# A minibinder for high-potential iron-sulfur protein isozyme 2

The binder covers a largely nonpolar surface of high-potential iron-sulfur protein isozyme 2 from Ectothiorhodospira mobilis, where a short stretch of helix lies beside several loops. All structures and outcomes here are computed predictions, and no binding has been measured.

Target sequence: AELERLSEDDATAQALSYTHDASGVTHDSYQEGSRCSNCLLYSNPDAKDWGPCSVFPKHLVAEGGWCTAWVGRG

Starting binder, 72 residues: ESAAEEIEKVVDKAGGKSEKHKKTMKIMAEEFAEEIEDAEEFLKMAEEAIKQGDPEKAFVSFIEIIARMLKE

In silico complex, binder last:
Amino acid sequence: AELERLSEDDATAQALSYTHDASGVTHDSYQEGSRCSNCLLYSNPDAKDWGPCSVFPKHLVAEGGWCTAWVGRG
Amino acid sequence: ESAAEEIEKVVDKAGGKSEKHKKTMKIMAEEFAEEIEDAEEFLKMAEEAIKQGDPEKAFVSFIEIIARMLKE
Repeated sequence: AELERLSEDDATAQALSYTHDASGVTHDSYQEGSRCSNCLLYSNPDAKDWGPCSVFPKHLVAEGGWCTAWVGRG
Repeated sequence: ESAAEEIEKVVDKAGGKSEKHKKTMKIMAEEFAEEIEDAEEFLKMAEEAIKQGDPEKAFVSFIEIIARMLKE
């Protein structure tokens, strides 16, 4: 099944401060260098451009994005 | 409806180490409560994950359980 891309206007995305581009994040909990592609919850780390995220299981997230739920792989 | 309420109680019992983790768990529970077909099994798995005593592991496990149930 093909999943839709997550919108920054999605209610859940807004609640978690998700954005497609981590480079502009100013959130207090943001850690420099963090993004979906290096998040433990990005469930296919090889996915390019848009990939699955366990926090948004019905959508795809931008690999360069970020949200407050970010958890580092290492 | 009651599944979401039970999940929130479990999140509260996990302790308050990280408000962002608790917020994320509550948001996912509320969003997907109607789609969780086997609420009793989900609650049992979530409680076991929380008993591990590691809040980061509990958070990750909780998220993965919900994601797995939604994909089925």

At the start, binder helix 1 lies across target Thr12, Ala15 and Leu16 and reaches target Val55, Pro57 and Lys58. Binder helix 3 covers target Leu40, Leu41, Ser54, Ala69 and Val71. Each trial mutates the running best binder and is compared with it. Residues belong to the binder unless marked as the target's.

## The target helix and the Val71 edge

What does Ile27Leu + Glu31Ser + Glu56Tyr + Ile63His do to target engagement?

Predicted engagement is far weaker. Beforehand, Ile27 rests on the target helix, Glu31 hydrogen-bonds to target Thr12, Glu56 meets target Val71, and Ile63 covers target Leu41, Ser54 and Val55. The mutant cannot be placed reliably, so its contacts offer no explanation.

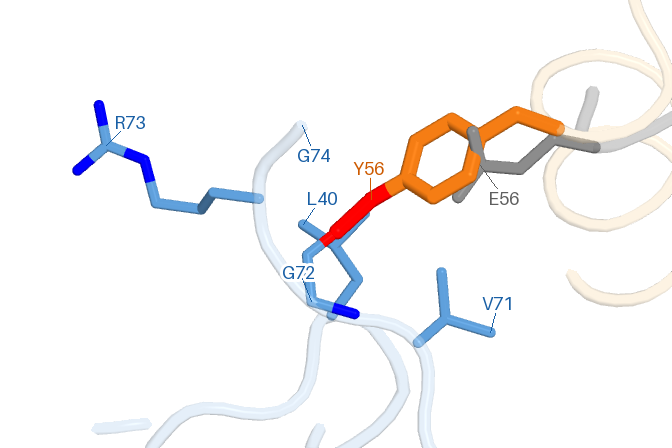
Glu56Tyr near target Leu40 and Val71, with the old side chain gray, the new one orange and target residues blue. Each close-up shows one of several predicted models, with close polar atoms joined by dashes; some don't hold up in repeat predictions, and the text doesn't count them.

What happens to binding with Thr24Met + Glu35Gln + Glu56Phe + Lys71Gln?

Modelled binding drops sharply. Thr24 normally sits against target Leu16 and Ala69, and Glu35 forms a salt bridge with target Lys58, which neutral glutamine cannot do. With no trustworthy pose, the cause stays open.

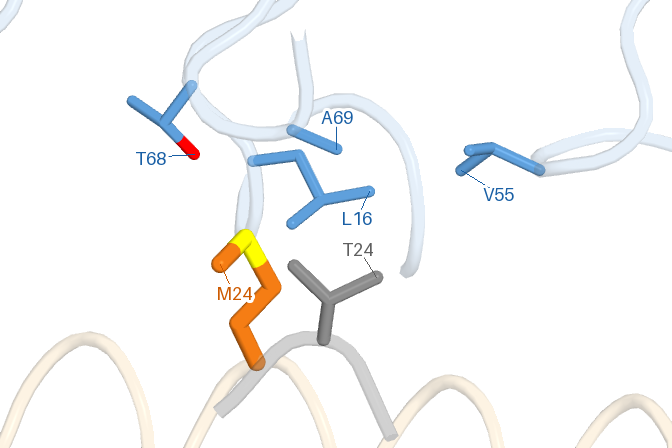
Thr24Met with target Leu16, Val55, Thr68 and Ala69.

Is binding increased, decreased or unchanged by Glu1Ser + Gly53Pro + Glu56Asp?

It is predicted to increase, and all three mutations carry forward. The shorter Asp56 keeps both the charge and the contact with target Val71, while positions 1 and 53 have no steady target contact before or after. Val60 gains target Leu41 but helix 1 loses some packing, so the contacts give no clear reason.

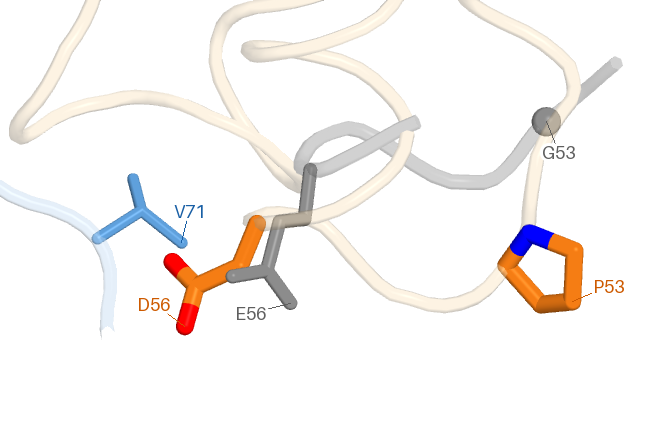
Glu56Asp and Gly53Pro, shown with target Val71.

How does His21Phe + Glu64Lys affect engagement?

It is expected to weaken greatly. In the running best, His21 only grazes target Val71, and Glu64 grazes target Leu40, Leu41 and Ser54. The charge reversal might matter, but the mutant has no dependable pose to inspect.

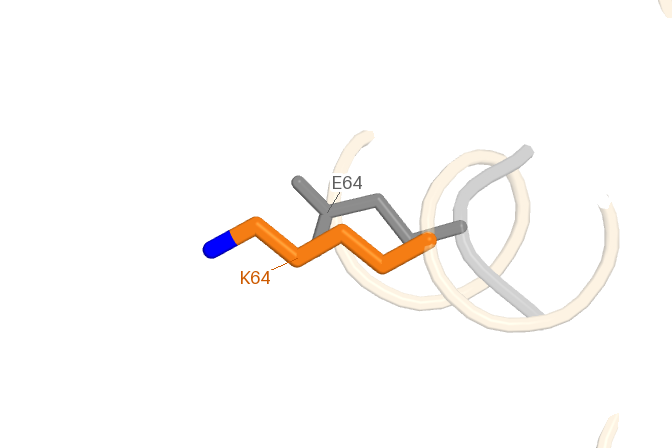
Glu64Lys, with the old binder overlaid on the new pose and no target residue near enough to draw.

## Around target Val55 and Ala69

Where does Met28Ile + Met69Gly leave binding?

Predicted binding rises slightly, and both mutations join the running best. Ile28 takes over methionine's nonpolar contact with target Val55, and position 69 stays out of steady contact. Ile27 regains target Ala15 and Ala67 reaches target Pro57, suggesting a marginally closer fit.

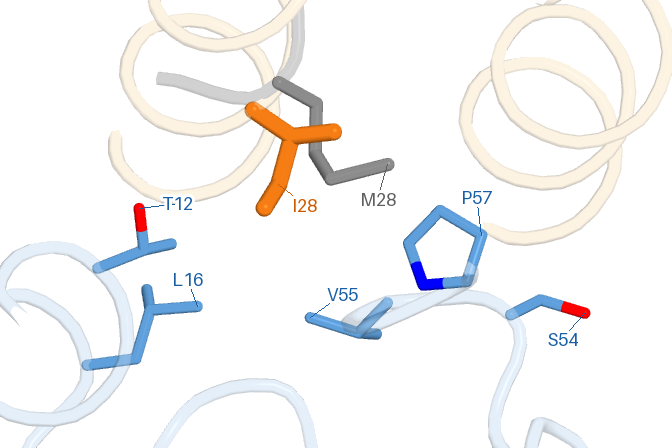
Met28Ile with target Leu16, Val55 and Pro57.

Does Phe59His + Leu70Met raise binding, lower it or leave it alone?

It lowers computed binding greatly. His59 keeps target Val71 and hydrogen-bonds to the backbone of target Ala69, but loses phenylalanine's contact with target Leu41. Met70 keeps target Pro57 and adds target Lys58, while Ile28 leaves target Val55. Neither mutation can be blamed alone.

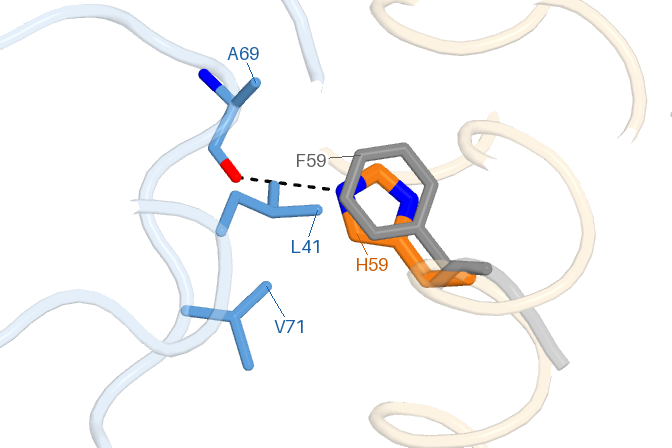
Phe59His with target Leu41, Ala69 and Val71.

What follows for engagement from Thr24Val + Ile28Trp?

Much weaker engagement is predicted. Val24 adds target Thr68 and Ala69, and Trp28 stays on target Val55 while bonding to its backbone. However, Phe32 leaves target Pro57 and Lys58, and Phe59 leaves target Leu41. Accommodating the bulky indole may cost packing elsewhere.

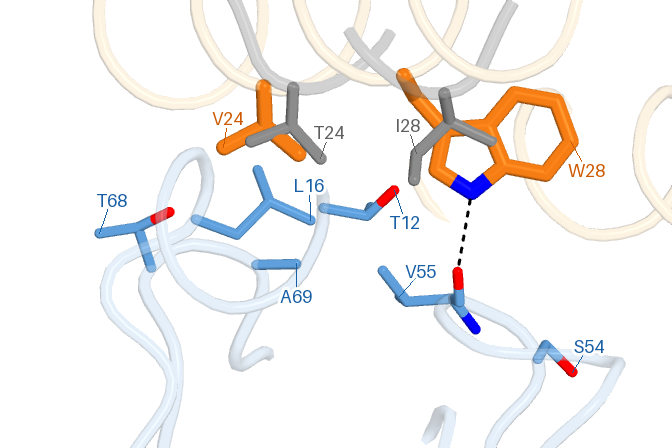
Thr24Val and Ile28Trp with target Leu16, Val55, Thr68 and Ala69.

If His21Met + Ile27His + Ile28Phe goes in, what happens to binding?

It falls steeply in the model. The more polar His27 trades target Leu16 for target Thr12, and Met21 makes no steady contact. Phe28 extends from target Val55 to target Pro57, which Phe32, Ala67 and Leu70 all lose. A ring at 28 may again be too large.

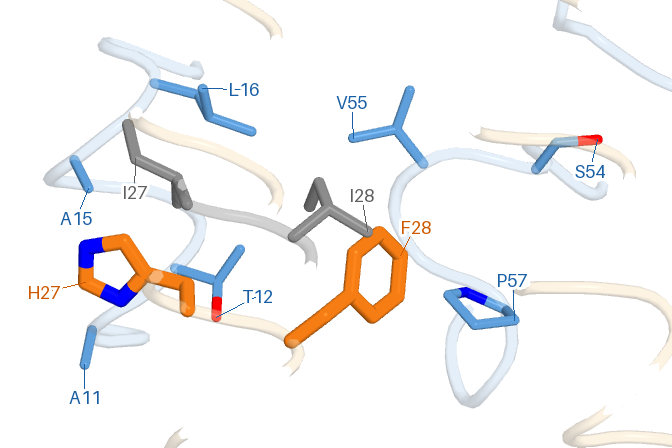
Ile27His and Ile28Phe with target Thr12, Ala15, Leu16, Val55 and Pro57.

## From target Leu41 to Pro57

Is binding stronger, weaker or the same with Phe59Val + Ile63Leu + Ala67Met?

It is computed to be weaker, in a different pose. Phe59 spans target Leu41, Ala69 and Val71, whereas Val59 merely brushes target Leu40, perhaps being too short for the gap. Leu63 and Met67 find nonpolar partners, including target Val55, but both positions lose target Ser54.

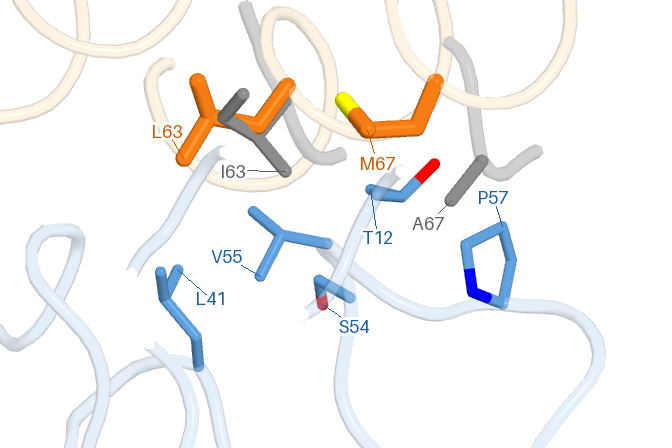
Ile63Leu and Ala67Met with target Leu41, Ser54, Val55 and Pro57.

How does engagement respond to Glu31Asn + Phe59Ile?

Modelled engagement weakens greatly, and the pose shifts. Asn31 lies against target Leu16 without glutamate's hydrogen bond to target Thr12. Of the ring's former partners, Ile59 retains only target Val71, suggesting that a branched side chain covers this patch less well.

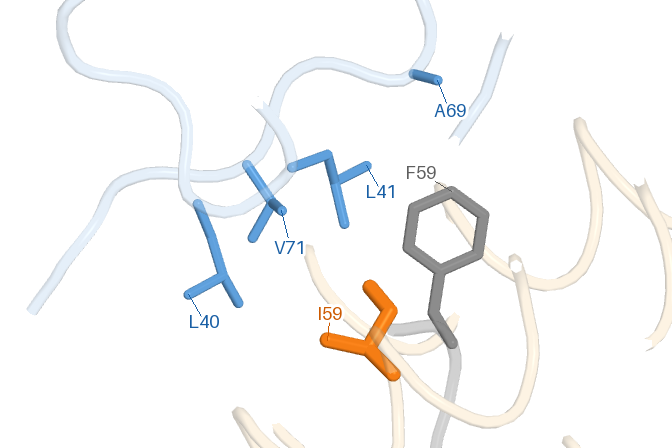
Phe59Ile with target Leu40, Leu41, Ala69 and Val71.

What becomes of binding after Glu31Pro + Phe32Gln + Asp56Gln + Glu72Ser?

It is predicted to decrease. Pro31 loses the bond to target Thr12 and, lacking a backbone NH, may distort helix 1. Gln32 only skims target Pro57, where phenylalanine packs. Gln56 keeps target Val71, and position 72 still has no steady contact.

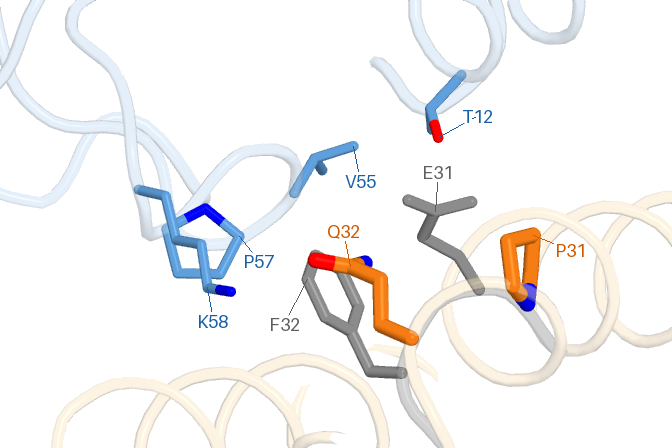
Phe32Gln and Glu31Pro with target Thr12, Val55, Pro57 and Lys58.

Does binding rise, fall or hold with Ile28Leu + Glu31Met + Leu70Met?

A large fall is predicted. Position 28 moves from target Val55 to target Leu16, and position 70 slips off target Pro57. Met31 spreads over target Ala11, Thr12 and Ala15 in place of a hydrogen bond, apparently without making up for the losses.

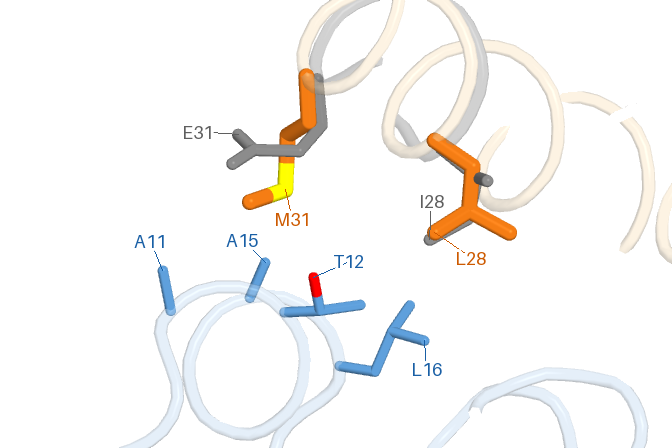
Glu31Met and Ile28Leu with target Ala11, Thr12, Ala15 and Leu16, the old binder overlaid on the new pose.

What does Ile27Asp + Phe59Val + Ala67Trp + Leu70Val mean for engagement?

Far weaker engagement is expected, with a shifted pose. Asp27 gives up close packing on target Ala15 and Leu16, a surface probably ill suited to a charge. Val59 reaches only target Leu40 and Val70 loses target Pro57, although Trp67 bonds to the backbone of target Ser54.

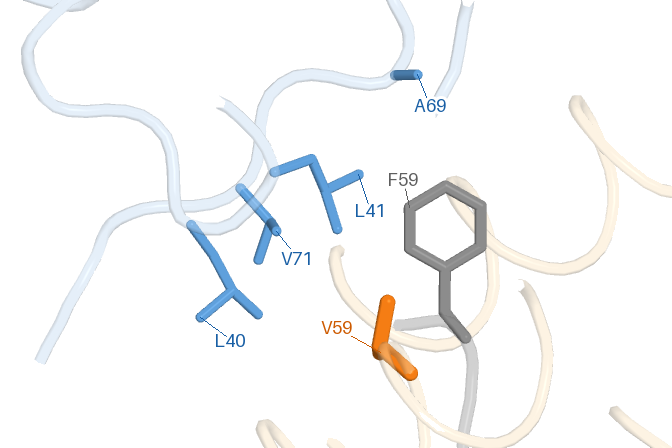
Phe59Val with target Leu40, Leu41, Ala69 and Val71.

## Target Thr12 and the neighbouring loops

What happens to binding on introducing Phe32Arg + Val60Trp + Ile63Ser?

Computed binding decreases. Arg32 leaves target Pro57 and Lys58 for target Thr12 and a hydrogen bond to the backbone of target Val55. Trp60 keeps valine's partners. Ser63 bonds to target Ser54 but gives up target Leu41 and Val55, plausibly a poor exchange on a nonpolar patch.

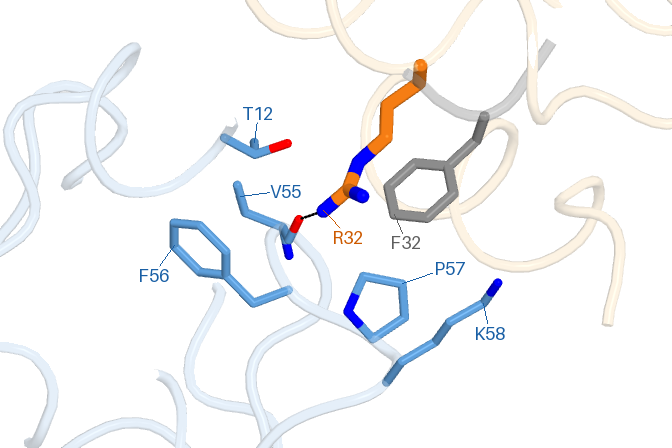
Phe32Arg with target Thr12, Val55, Pro57 and Lys58.

Is binding increased, decreased or unchanged by Thr24Phe + Glu31Gln + Glu35Gln + Ile63Arg?

It is greatly decreased in the prediction, and no reliable pose emerges. Gln35 cannot keep the salt bridge to target Lys58, and Arg63 puts a charge where isoleucine meets target Leu41 and Val55. Either could contribute, but neither is isolated.

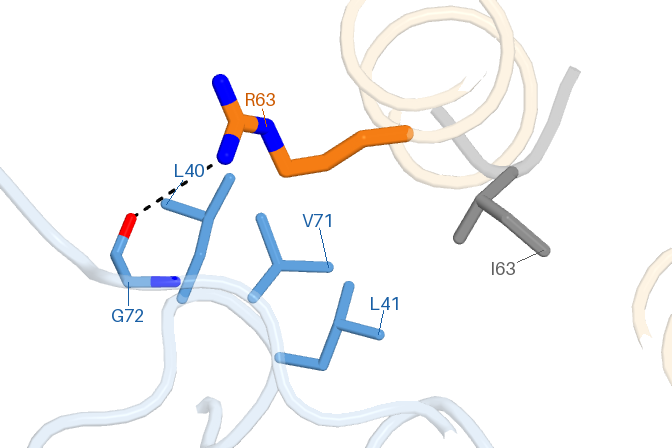
Ile63Arg with target Leu40, Leu41 and Val71, the old binder overlaid on the new pose.

How does engagement fare with Thr24Val + Glu35Asp + Phe59Leu?

It is predicted to weaken. Val24 moves from target Leu16 to target Thr68 and Ala69, and Asp35 preserves the salt bridge. Leu59 only grazes target Ala69 and Val71, consistent with this patch preferring a flat ring.

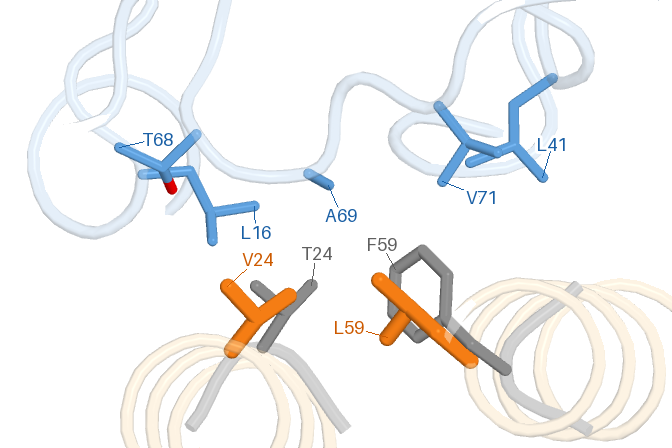
Thr24Val and Phe59Leu with target Leu16, Leu41, Thr68, Ala69 and Val71.

What does Ser18Ala + Ile28Leu + Phe32Arg + Phe59His do to binding?

Predicted binding increases, and all four mutations carry forward. Position 18 makes no steady contact, and Leu28 stays on target Val55. Arg32 exchanges packing on target Pro57 and Lys58 for hydrogen bonds to target Thr12 and the backbone of target Val55. His59 loses target Leu41 but keeps a ring on target Ala69 and Val71, adding a bond to the alanine's backbone.

These bonds plausibly help by satisfying polar groups amid a nonpolar surface. Yet Leu28, Arg32 and His59 each also appear in a losing trial, so their value may depend on the accompanying mutations.

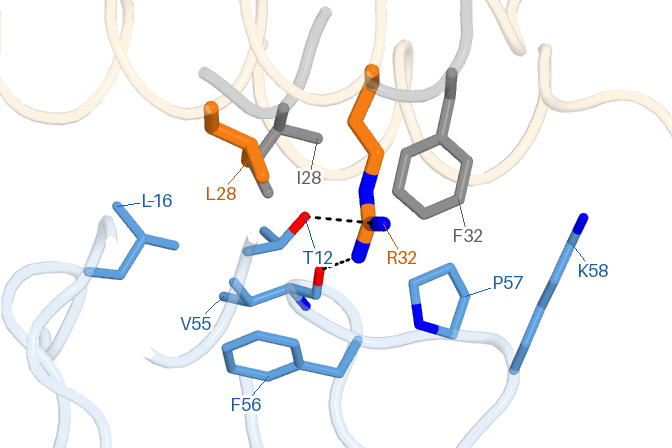
Phe32Arg and Ile28Leu with target Thr12, Leu16, Val55 and Pro57.

Does binding go up, go down or stay put with Glu6Val + His21Trp + Glu31Lys?

Modelled binding stays about the same, and the running best is kept. Lys31 lies on target Thr12 and Ala15 just as Glu31 now does, and position 6 has no steady contact. Trp21 turns a glancing contact into packing on target Ala69 and Val71, perhaps offset as Thr24 loses its bond to target Thr68 and Leu28 leaves target Val55.

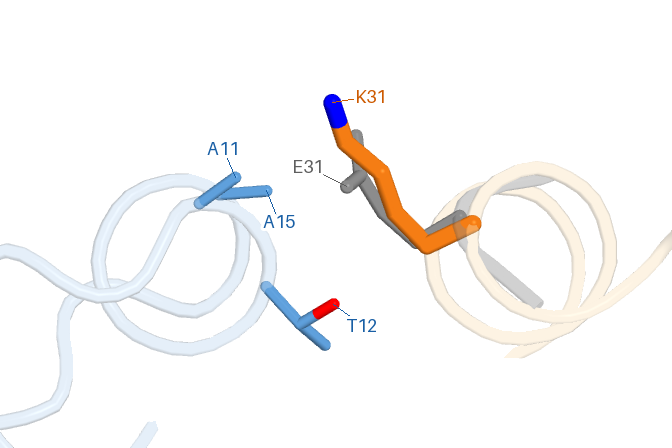
Glu31Lys with target Ala11, Thr12 and Ala15.

## The whole interface

The best design overall carries Glu1Ser + Ser18Ala + Met28Leu + Phe32Arg + Gly53Pro + Glu56Asp + Phe59His + Met69Gly. It is predicted to bind far better than the start, with moderate confidence in the modelled interface.

Final sequence: SSAAEEIEKVVDKAGGKAEKHKKTMKILAEERAEEIEDAEEFLKMAEEAIKQPDPDKAHVSFIEIIARGLKE

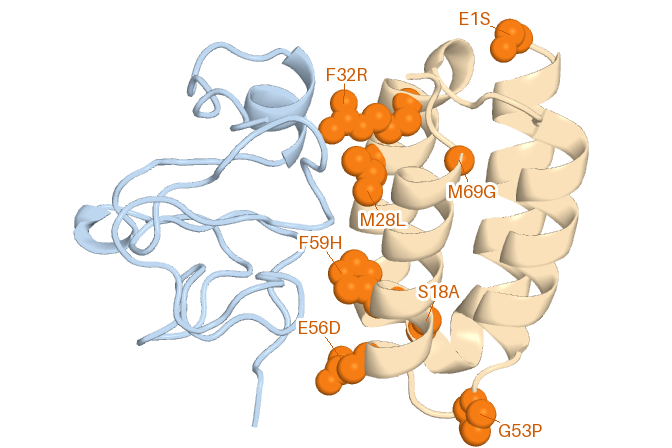
The final complex, with the target pale blue, the binder pale orange and side chains that differ from the start as orange spheres.

What does this target want from a binder?

The predictions favor a core of medium-sized nonpolar side chains: Ile27 on target Ala15 and Leu16, Leu28 on target Val55, Val60 on target Leu40 and Leu41, and Ile63 across target Leu41, Ser54 and Val55. Ala67 and Leu70 cover target Pro57. Around that core they favor, in combination, a long hydrogen-bond donor at 32 linking target Thr12 and Val55, a polar ring at 59 over target Ala69 and Val71, and Thr24 bonding to target Thr68. Asp56 rests on target Val71, and position 31 appears to accept a long side chain of either charge.

The predictions disfavor designs with an aromatic at 28, an aliphatic side chain at 59, polar or charged residues at 27 or 63, or proline at 31. Because every trial changes several residues, these are tendencies of combinations. Across them, the predictions favor adding hydrogen bonds while keeping the nonpolar core in place.